# Nanobody variants against ribosome-binding factor A

A phenylalanine in a loop, just ahead of a β-strand, is the most distinctive residue of the site examined here on ribosome-binding factor A, a bacterial protein that helps the small ribosomal subunit mature. Nanobody mutants were ranked against this target, each made from the current lead and compared with it. All structures and effects below came from a structure prediction model, and real binding may differ.

Target sequence: MESIRQRKIADQIKKLVSLIVDQKIKDPNKGFITVTHVKMSGDLRIASIYFSVLGDKEQAQKSLQVLNRAKNFIRSEMAPHLKLRFIPELRFFIDDTLEYANHIEQLLAKIKKQENEK

Starting nanobody sequence: QVQLVESGGGLVQAGGSLRLSCAASGSTSGIDSMGWYRQAPGKQRELVAAIRIRGRTYYGDFVKGRFTISRGNAKNTVYLQMNSLSVEDTAVYYCAANVYDASGRFLRYWGQGTQVTVSS

This is the structural model for those sequences.
Amino acid sequence: MESIRQRKIADQIKKLVSLIVDQKIKDPNKGFITVTHVKMSGDLRIASIYFSVLGDKEQAQKSLQVLNRAKNFIRSEMAPHLKLRFIPELRFFIDDTLEYANHIEQLLAKIKKQENEK
Amino acid sequence: QVQLVESGGGLVQAGGSLRLSCAASGSTSGIDSMGWYRQAPGKQRELVAAIRIRGRTYYGDFVKGRFTISRGNAKNTVYLQMNSLSVEDTAVYYCAANVYDASGRFLRYWGQGTQVTVSS
């Protein structure tokens, strides 16, 4: 069960990591990364960071490698903005659920358009 | 609920230029970024260019300075200026928008695509 404090810290980390990745990582293999959500462990020692990439699965894997190589840099950049006793360890995961949701919405829009034309 | 409408595609001679436009409408206040992908027959869809609401841009490696993404004054329209076109640029070009909805969910919308054909 996720506490109010876990959700509040997760939202802070989501915003911080999004900014740091977008503005401060210069790796040519980074791609176009978007953080979709963050889950905190109960003890606030681990942040699981889910992200999506505009592109194919190959680009998503390259982006994952970039984030994993940059873990310590990202931790050090976000540390001054967190009021935690321990800065959490970062774990990055590809979030592919965004593609599925958008596909369903596009199919529904096509159905409504076809209904209006009849 | 974001709708994306592309325009500006067509037939052009190699070495020529085209300017693509994409207009976003609907619930656009949550847009984080917009961009362009392309897909040639039998190939994977690939990133051409993207732009954050704050203005930072990204380009795919094959662009090599030939294309420029920009945003209109209203920030709900993006343009792709495509110069020095070659036959290898022939593809359907799709506009995309990444949006945070009112509940904080992150969603991606695609346009229907616009055909770009480069003849030799």

Residues are numbered sequentially along each chain, without an antibody numbering scheme. All mutations were in the nanobody, whose three binding loops are CDR1, CDR2 and CDR3.

## The surface around target F32 and T34

The first mutant combined R56F in CDR2 with F106L in CDR3. The starting nanobody could not be placed reliably on the target, so neither original residue had assignable contacts. Predicted affinity rose sharply, and the mutant became the current lead. F56 lay against target D22 and F32, while L106 rested on target T34, T36 and L98. An aromatic partner for F32 and a compact hydrophobic residue over the threonines were both plausible benefits, but their contributions could not be separated.

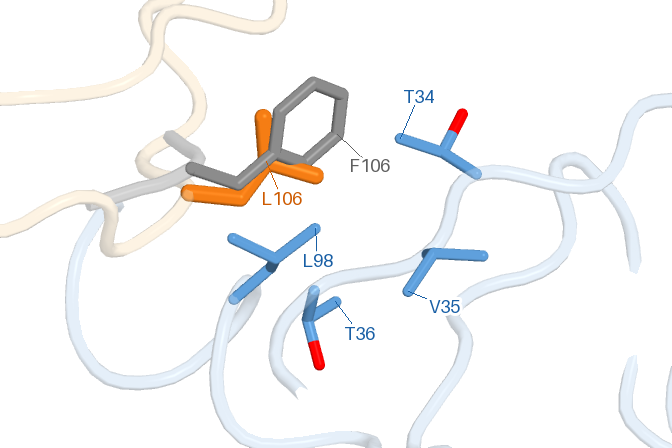
F106L beside target T34, V35, T36 and L98, with the old side chain in gray, the new one in orange and target residues in blue. In every panel, a dashed line is a polar contact in that particular model; the text goes by what most predictions agree on, which may be fewer bonds.

S33L replaced a CDR1 serine that sat against target F32. Computed binding went down steeply, and the lead was kept. The mutant had no dependable position on the target. Leucine normally suits an aromatic neighbor, so the result suggested that this spot could not accommodate its branched, nonpolar side chain.

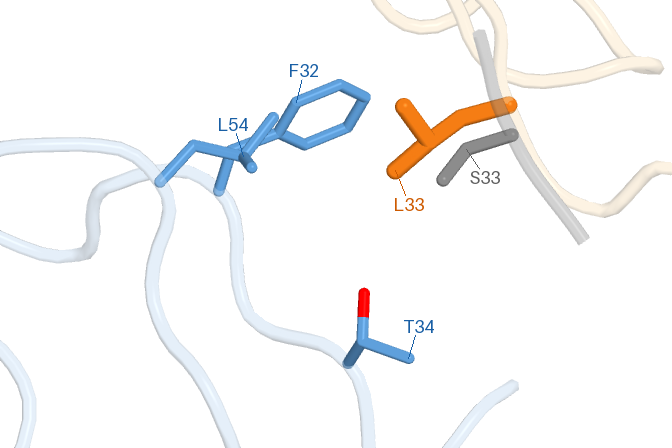
S33L with target F32, T34 and L54.

S33G changed the same serine and was paired with R52S in CDR2. R52 had contacted target F32 and D22, formed a salt bridge with the latter, and hydrogen-bonded to T34 and the I33 backbone. Predicted binding was much weaker, with no reliable complex. Serine is probably too short to replace the arginine's network, although a flexible glycine at position 33 may also have contributed.

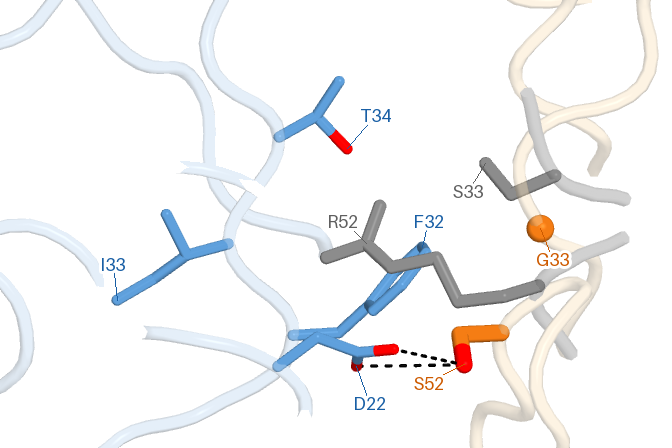
R52S and S33G with target D22, F32, I33 and T34.

The next mutant carried A50L and L106V. In the lead, A50 of CDR2 touched target F32, and L106 covered target T34, T36 and L98. The predicted effect was strongly negative, and the binding mode became uncertain. Leucine may have crowded F32, or the shorter valine may have lost its reach to the strand.

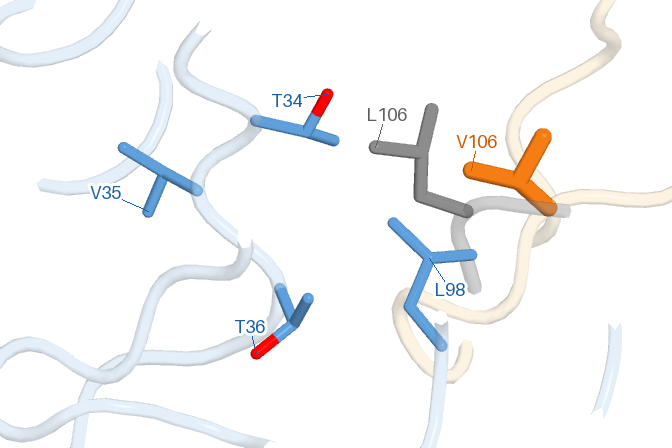
L106V with target T34, V35, T36 and L98.

## The region between target D22 and T34

S33N was combined with R54S. S33 adjoined target F32, while R54 in CDR2 lay against target L19 and formed a salt bridge with D22. Computed binding went up, and both mutations were carried forward. N33 kept the F32 contact, and S54 only grazed D22. The salt bridge from position 54 was therefore dispensable in this pairing, but the contacts did not explain the gain or show which mutation produced it.

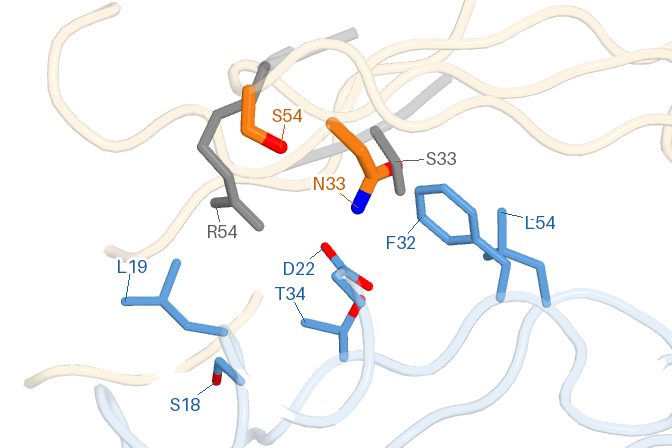
S33N and R54S with target S18, L19, D22, F32, T34 and L54.

D32G and S54F altered a CDR1 aspartate that hydrogen-bonded to target T34 and the serine at the edge of target D22. Predicted affinity fell substantially, and no trustworthy arrangement emerged. Glycine cannot make a side-chain hydrogen bond, and a bulky ring may fit poorly beside an acidic residue; either could have been responsible.

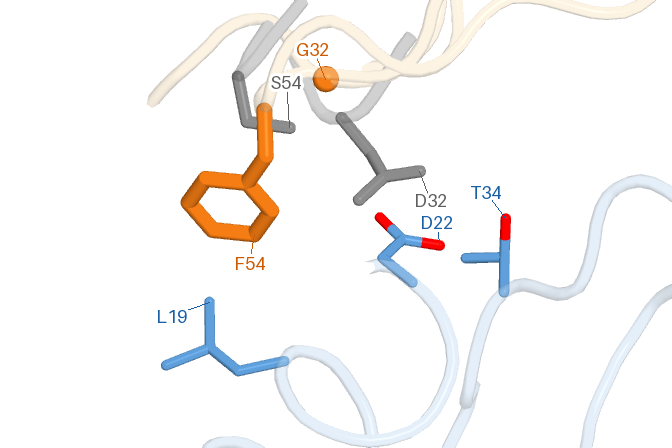
S54F and D32G, overlaid on the lead's pose, with target L19, D22 and T34.

R52N changed only the arginine that linked target D22, F32, I33 and T34. The mutation was expected to hurt binding severely, and the nanobody could no longer be placed with confidence. Asparagine is polar but short and neutral, which suggested that this position relied on the arginine's reach, its charge or both.

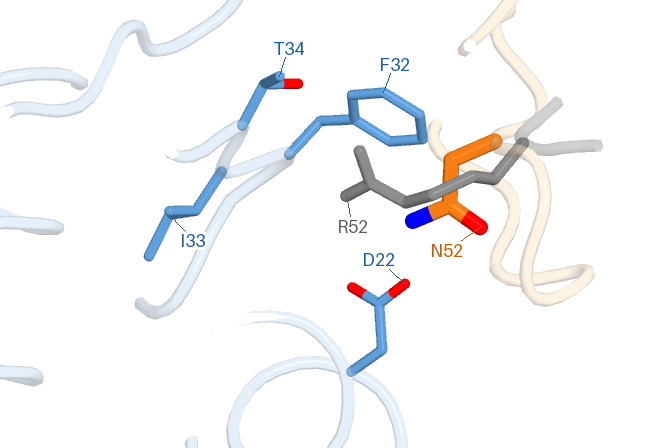
R52N, overlaid on the lead's pose, with target D22, F32, I33 and T34.

## CDR3 and its neighbors

R108N replaced a CDR3 arginine that leaned on target L98 and formed a salt bridge with E99. Predicted binding was much stronger, and this mutant became the current lead. N108 lay against target G55 and hydrogen-bonded to its backbone. Elsewhere, nanobody Q44 gained a hydrogen bond to target K62, N98 gained one to the target V53 backbone, and W110 met target D56, while L106 left target L98. The shorter side chain apparently let CDR3 and the framework settle against the target loop from L54 to D56, outweighing the lost salt bridge.

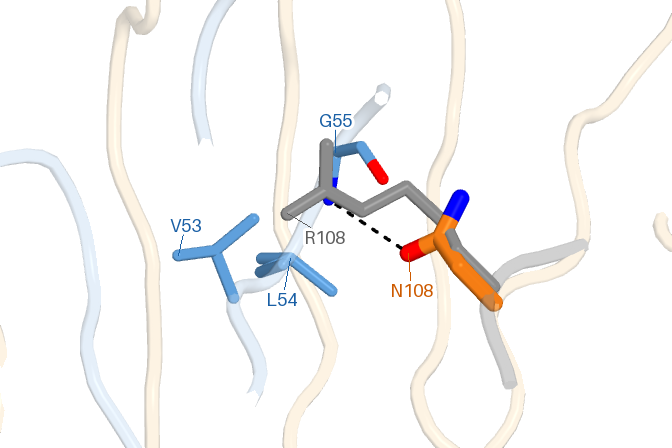
R108N, with the previous nanobody overlaid on the new pose, beside target V53, L54 and G55.

G35M and L106T were introduced together. G35 in CDR1 had only brushed target L54, and L106 sat on target T34 and T36. Computed binding went down sharply, leaving no well-defined complex. Methionine may have needed space that the glycine had left open, while threonine would offer the strand less hydrophobic surface.

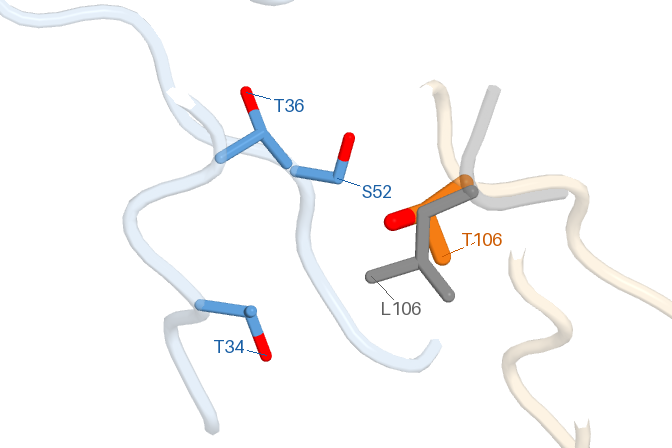
L106T, overlaid on the lead's pose, with target T34, T36 and S52.

A96F enlarged a CDR3 alanine that touched target L54. Predicted affinity fell. F96 still contacted L54, but the nanobody shifted. Its framework residue Y37 no longer nestled against target L54 and G55, and its backbone hydrogen bond moved from L54 to G55. New contacts of nanobody L47 with target L54 and nanobody Y58 with target G31 did not compensate, suggesting that the ring had displaced a closer fit.

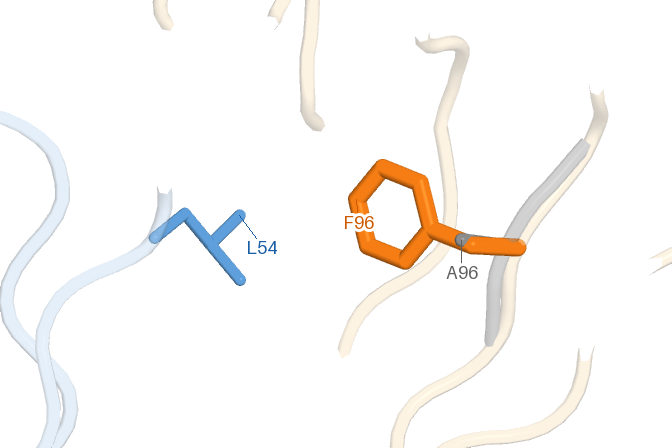
A96F, with the lead overlaid on the new pose, beside target L54.

A97K and R105L changed CDR3 residues that made only glancing contact with target L54 and N102, respectively. The predicted effect was negative. K97 remained marginal, whereas L105 reached target T97 and A101. Nanobody I31 and Y58 gained contacts with target T34 and K30, and N108 bonded to the target V53 backbone. However, Q44 lost its bond to target K62, and N108 and W110 no longer rested on target G55 and D56, respectively. Those losses may have outweighed the additions.

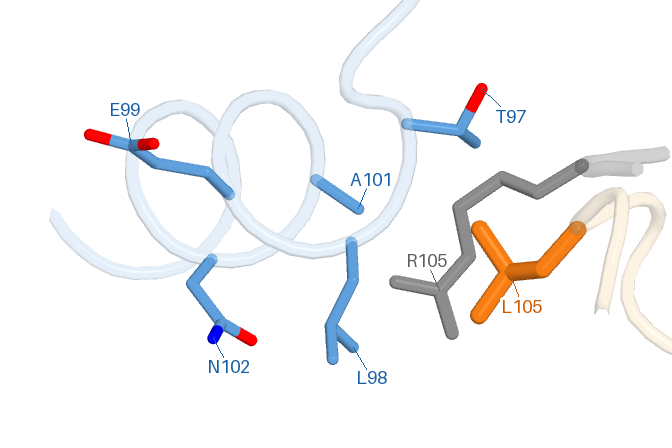
R105L with target T97, L98, E99, A101 and N102.

## The target loops carrying F32 and L54

R52Y and F56N altered two CDR2 residues that both engaged target D22 and F32, with R52 also bonding to I33 and T34. Predicted binding was far weaker, and the mutant had no reliable placement. The pair removed the positive charge near D22 and the ring at position 56, and a tyrosine at position 52 apparently could not make up for them.

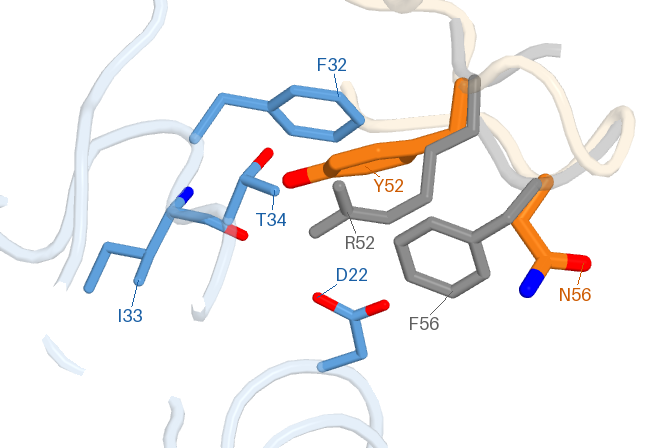
R52Y and F56N, overlaid on the lead's pose, with target D22, F32, I33 and T34.

R52N was next combined with N98L. R52 held its network around target D22 and F32, while N98 in CDR3 touched target L54 and hydrogen-bonded to the V53 backbone. Predicted affinity fell steeply. N52 and L98 still contacted F32 and L54, respectively, but neither retained the polar interactions, a likely cause of the decline. Nanobody N108 picked up a bond to the V53 backbone, while Q44 and W110 lost hold of target K62 and D56.

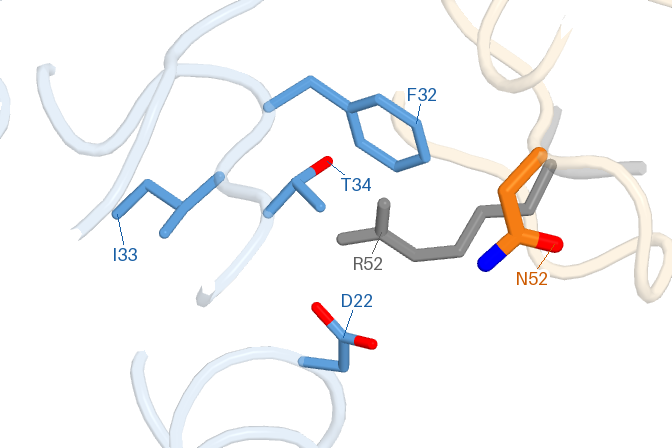
R52N with target D22, F32, I33 and T34.

N98Y put a tyrosine in place of the asparagine beside target V53 and L54. Computed binding went down markedly. Y98 itself made extensive contact, lying against target T34, L54 and L98 and hydrogen-bonding to S52 and the L54 backbone. The nanobody moved, however. Although R52 and Y58 gained packing with target D22 and G31, its framework residues Y37, Q44 and L47 lost contacts with target G55, K62 and G31, respectively. The large ring seemed to gain local interactions at the expense of the wider fit.

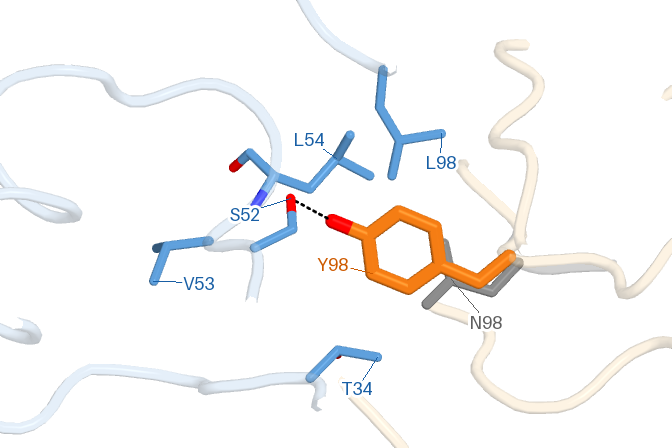
N98Y, with the lead overlaid on the new pose, beside target T34, S52, V53, L54 and L98.

A50Y and R105K replaced the alanine against target F32 and the arginine that skimmed target N102. Together they were expected to hurt binding considerably. Y50 touched F32 and hydrogen-bonded to target D22, while K105 had no persistent partner. The nanobody shifted so that R52 and F56 both left F32, and Q44, L47 and F56 instead met target E58, F32 and Q23. The tyrosine's bulk could explain this rearrangement, although it was not tested alone.

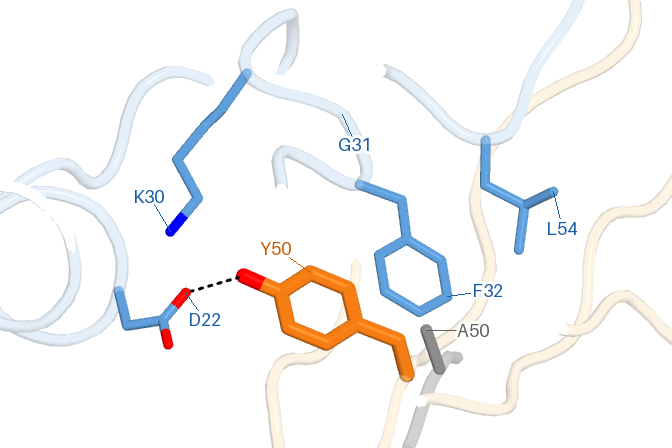
A50Y with target D22, K30, G31, F32 and L54.

N98L was also made by itself, again replacing the amide that bonded to the target V53 backbone and contacted L54. Predicted binding was weaker. The leucine only lightly touched target T34, S52, V53 and L54, and nanobody N108 took over a bond to the V53 backbone, perhaps softening the loss. The decline was smaller than with R52N and N98L together, further evidence that R52 mattered.

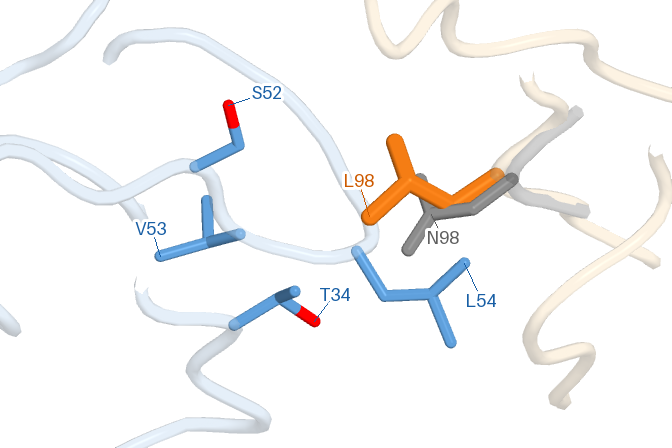
N98L, with the lead overlaid on the new pose, beside target T34, S52, V53 and L54.

N98V placed a smaller, β-branched residue at the same contact with target V53 and L54. Predicted affinity fell sharply. V98 stayed against L54 but lacked the backbone hydrogen bond; R52 also lost its bond to target T34, and N108 its packing with target G55. Tyrosine, leucine and valine all gave up the bond from position 98 to V53, suggesting that asparagine's compact polar group suited this spot.

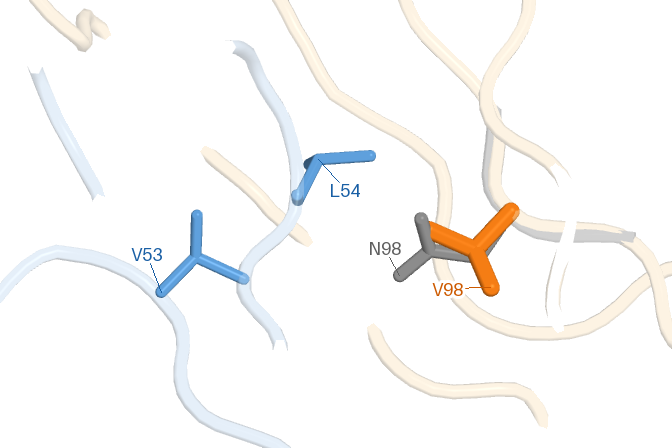
N98V, with the lead overlaid on the new pose, beside target V53 and L54.

N33F was paired with F56V. In the current lead, N33 contacted target F32 and hydrogen-bonded to T34, while F56 lay against target D22 and F32. The predicted effect was strongly negative, and no credible complex formed. Crowding or a lost hydrogen bond at position 33 would agree with the S33L result, but the smaller valine may also have left F32 less covered.

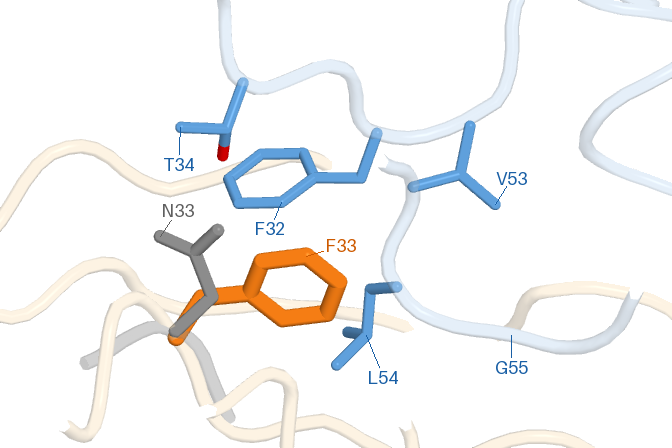
N33F, overlaid on the lead's pose, with target F32, T34, V53, L54 and G55.

## The interface as a whole

The best-ranked design was the lead established by R108N. It carried S33N, R54S, R56F, F106L and R108N, had a confidently modelled interface, and was predicted to bind far more strongly than the starting nanobody.

Final nanobody sequence: QVQLVESGGGLVQAGGSLRLSCAASGSTSGIDNMGWYRQAPGKQRELVAAIRISGFTYYGDFVKGRFTISRGNAKNTVYLQMNSLSVEDTAVYYCAANVYDASGRLLNYWGQGTQVTVSS

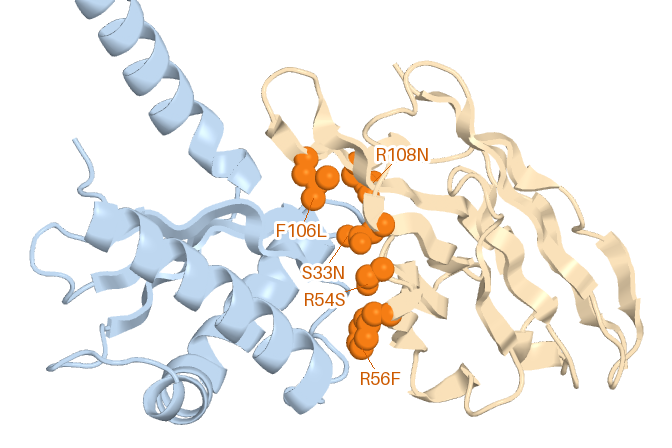
The final complex, with the target in pale blue, the nanobody in pale orange and side chains that differ from the start as orange spheres.

The predictions favored a binder that surrounded target F32 with a small alanine at position 50, a compact polar asparagine at 33, and aromatic rings at 56 and 58. Arginine at 52 tied this patch to target D22, I33 and T34, and every mutant lacking it ranked far lower. Leucine at 106 covered target T34 and T36, although positions 50, 56 and 106 were only ever changed alongside another residue, and 58 was not varied.

Along target V53 to D56, the predictions favored alanine at 96 and asparagines at 98 and 108, whose short amides bonded to the target backbone. The unchanged framework residues Y37, Q44, L47 and W110 completed the interface. The predictions disfavored bulky hydrophobic residues at 33 and 96, and probably at 50, as well as aliphatic or aromatic replacements at 98. Salt bridges from positions 54 and 108 were not needed, and added local contacts did not improve predicted binding when they came with a disturbed fit around target F32 or L54.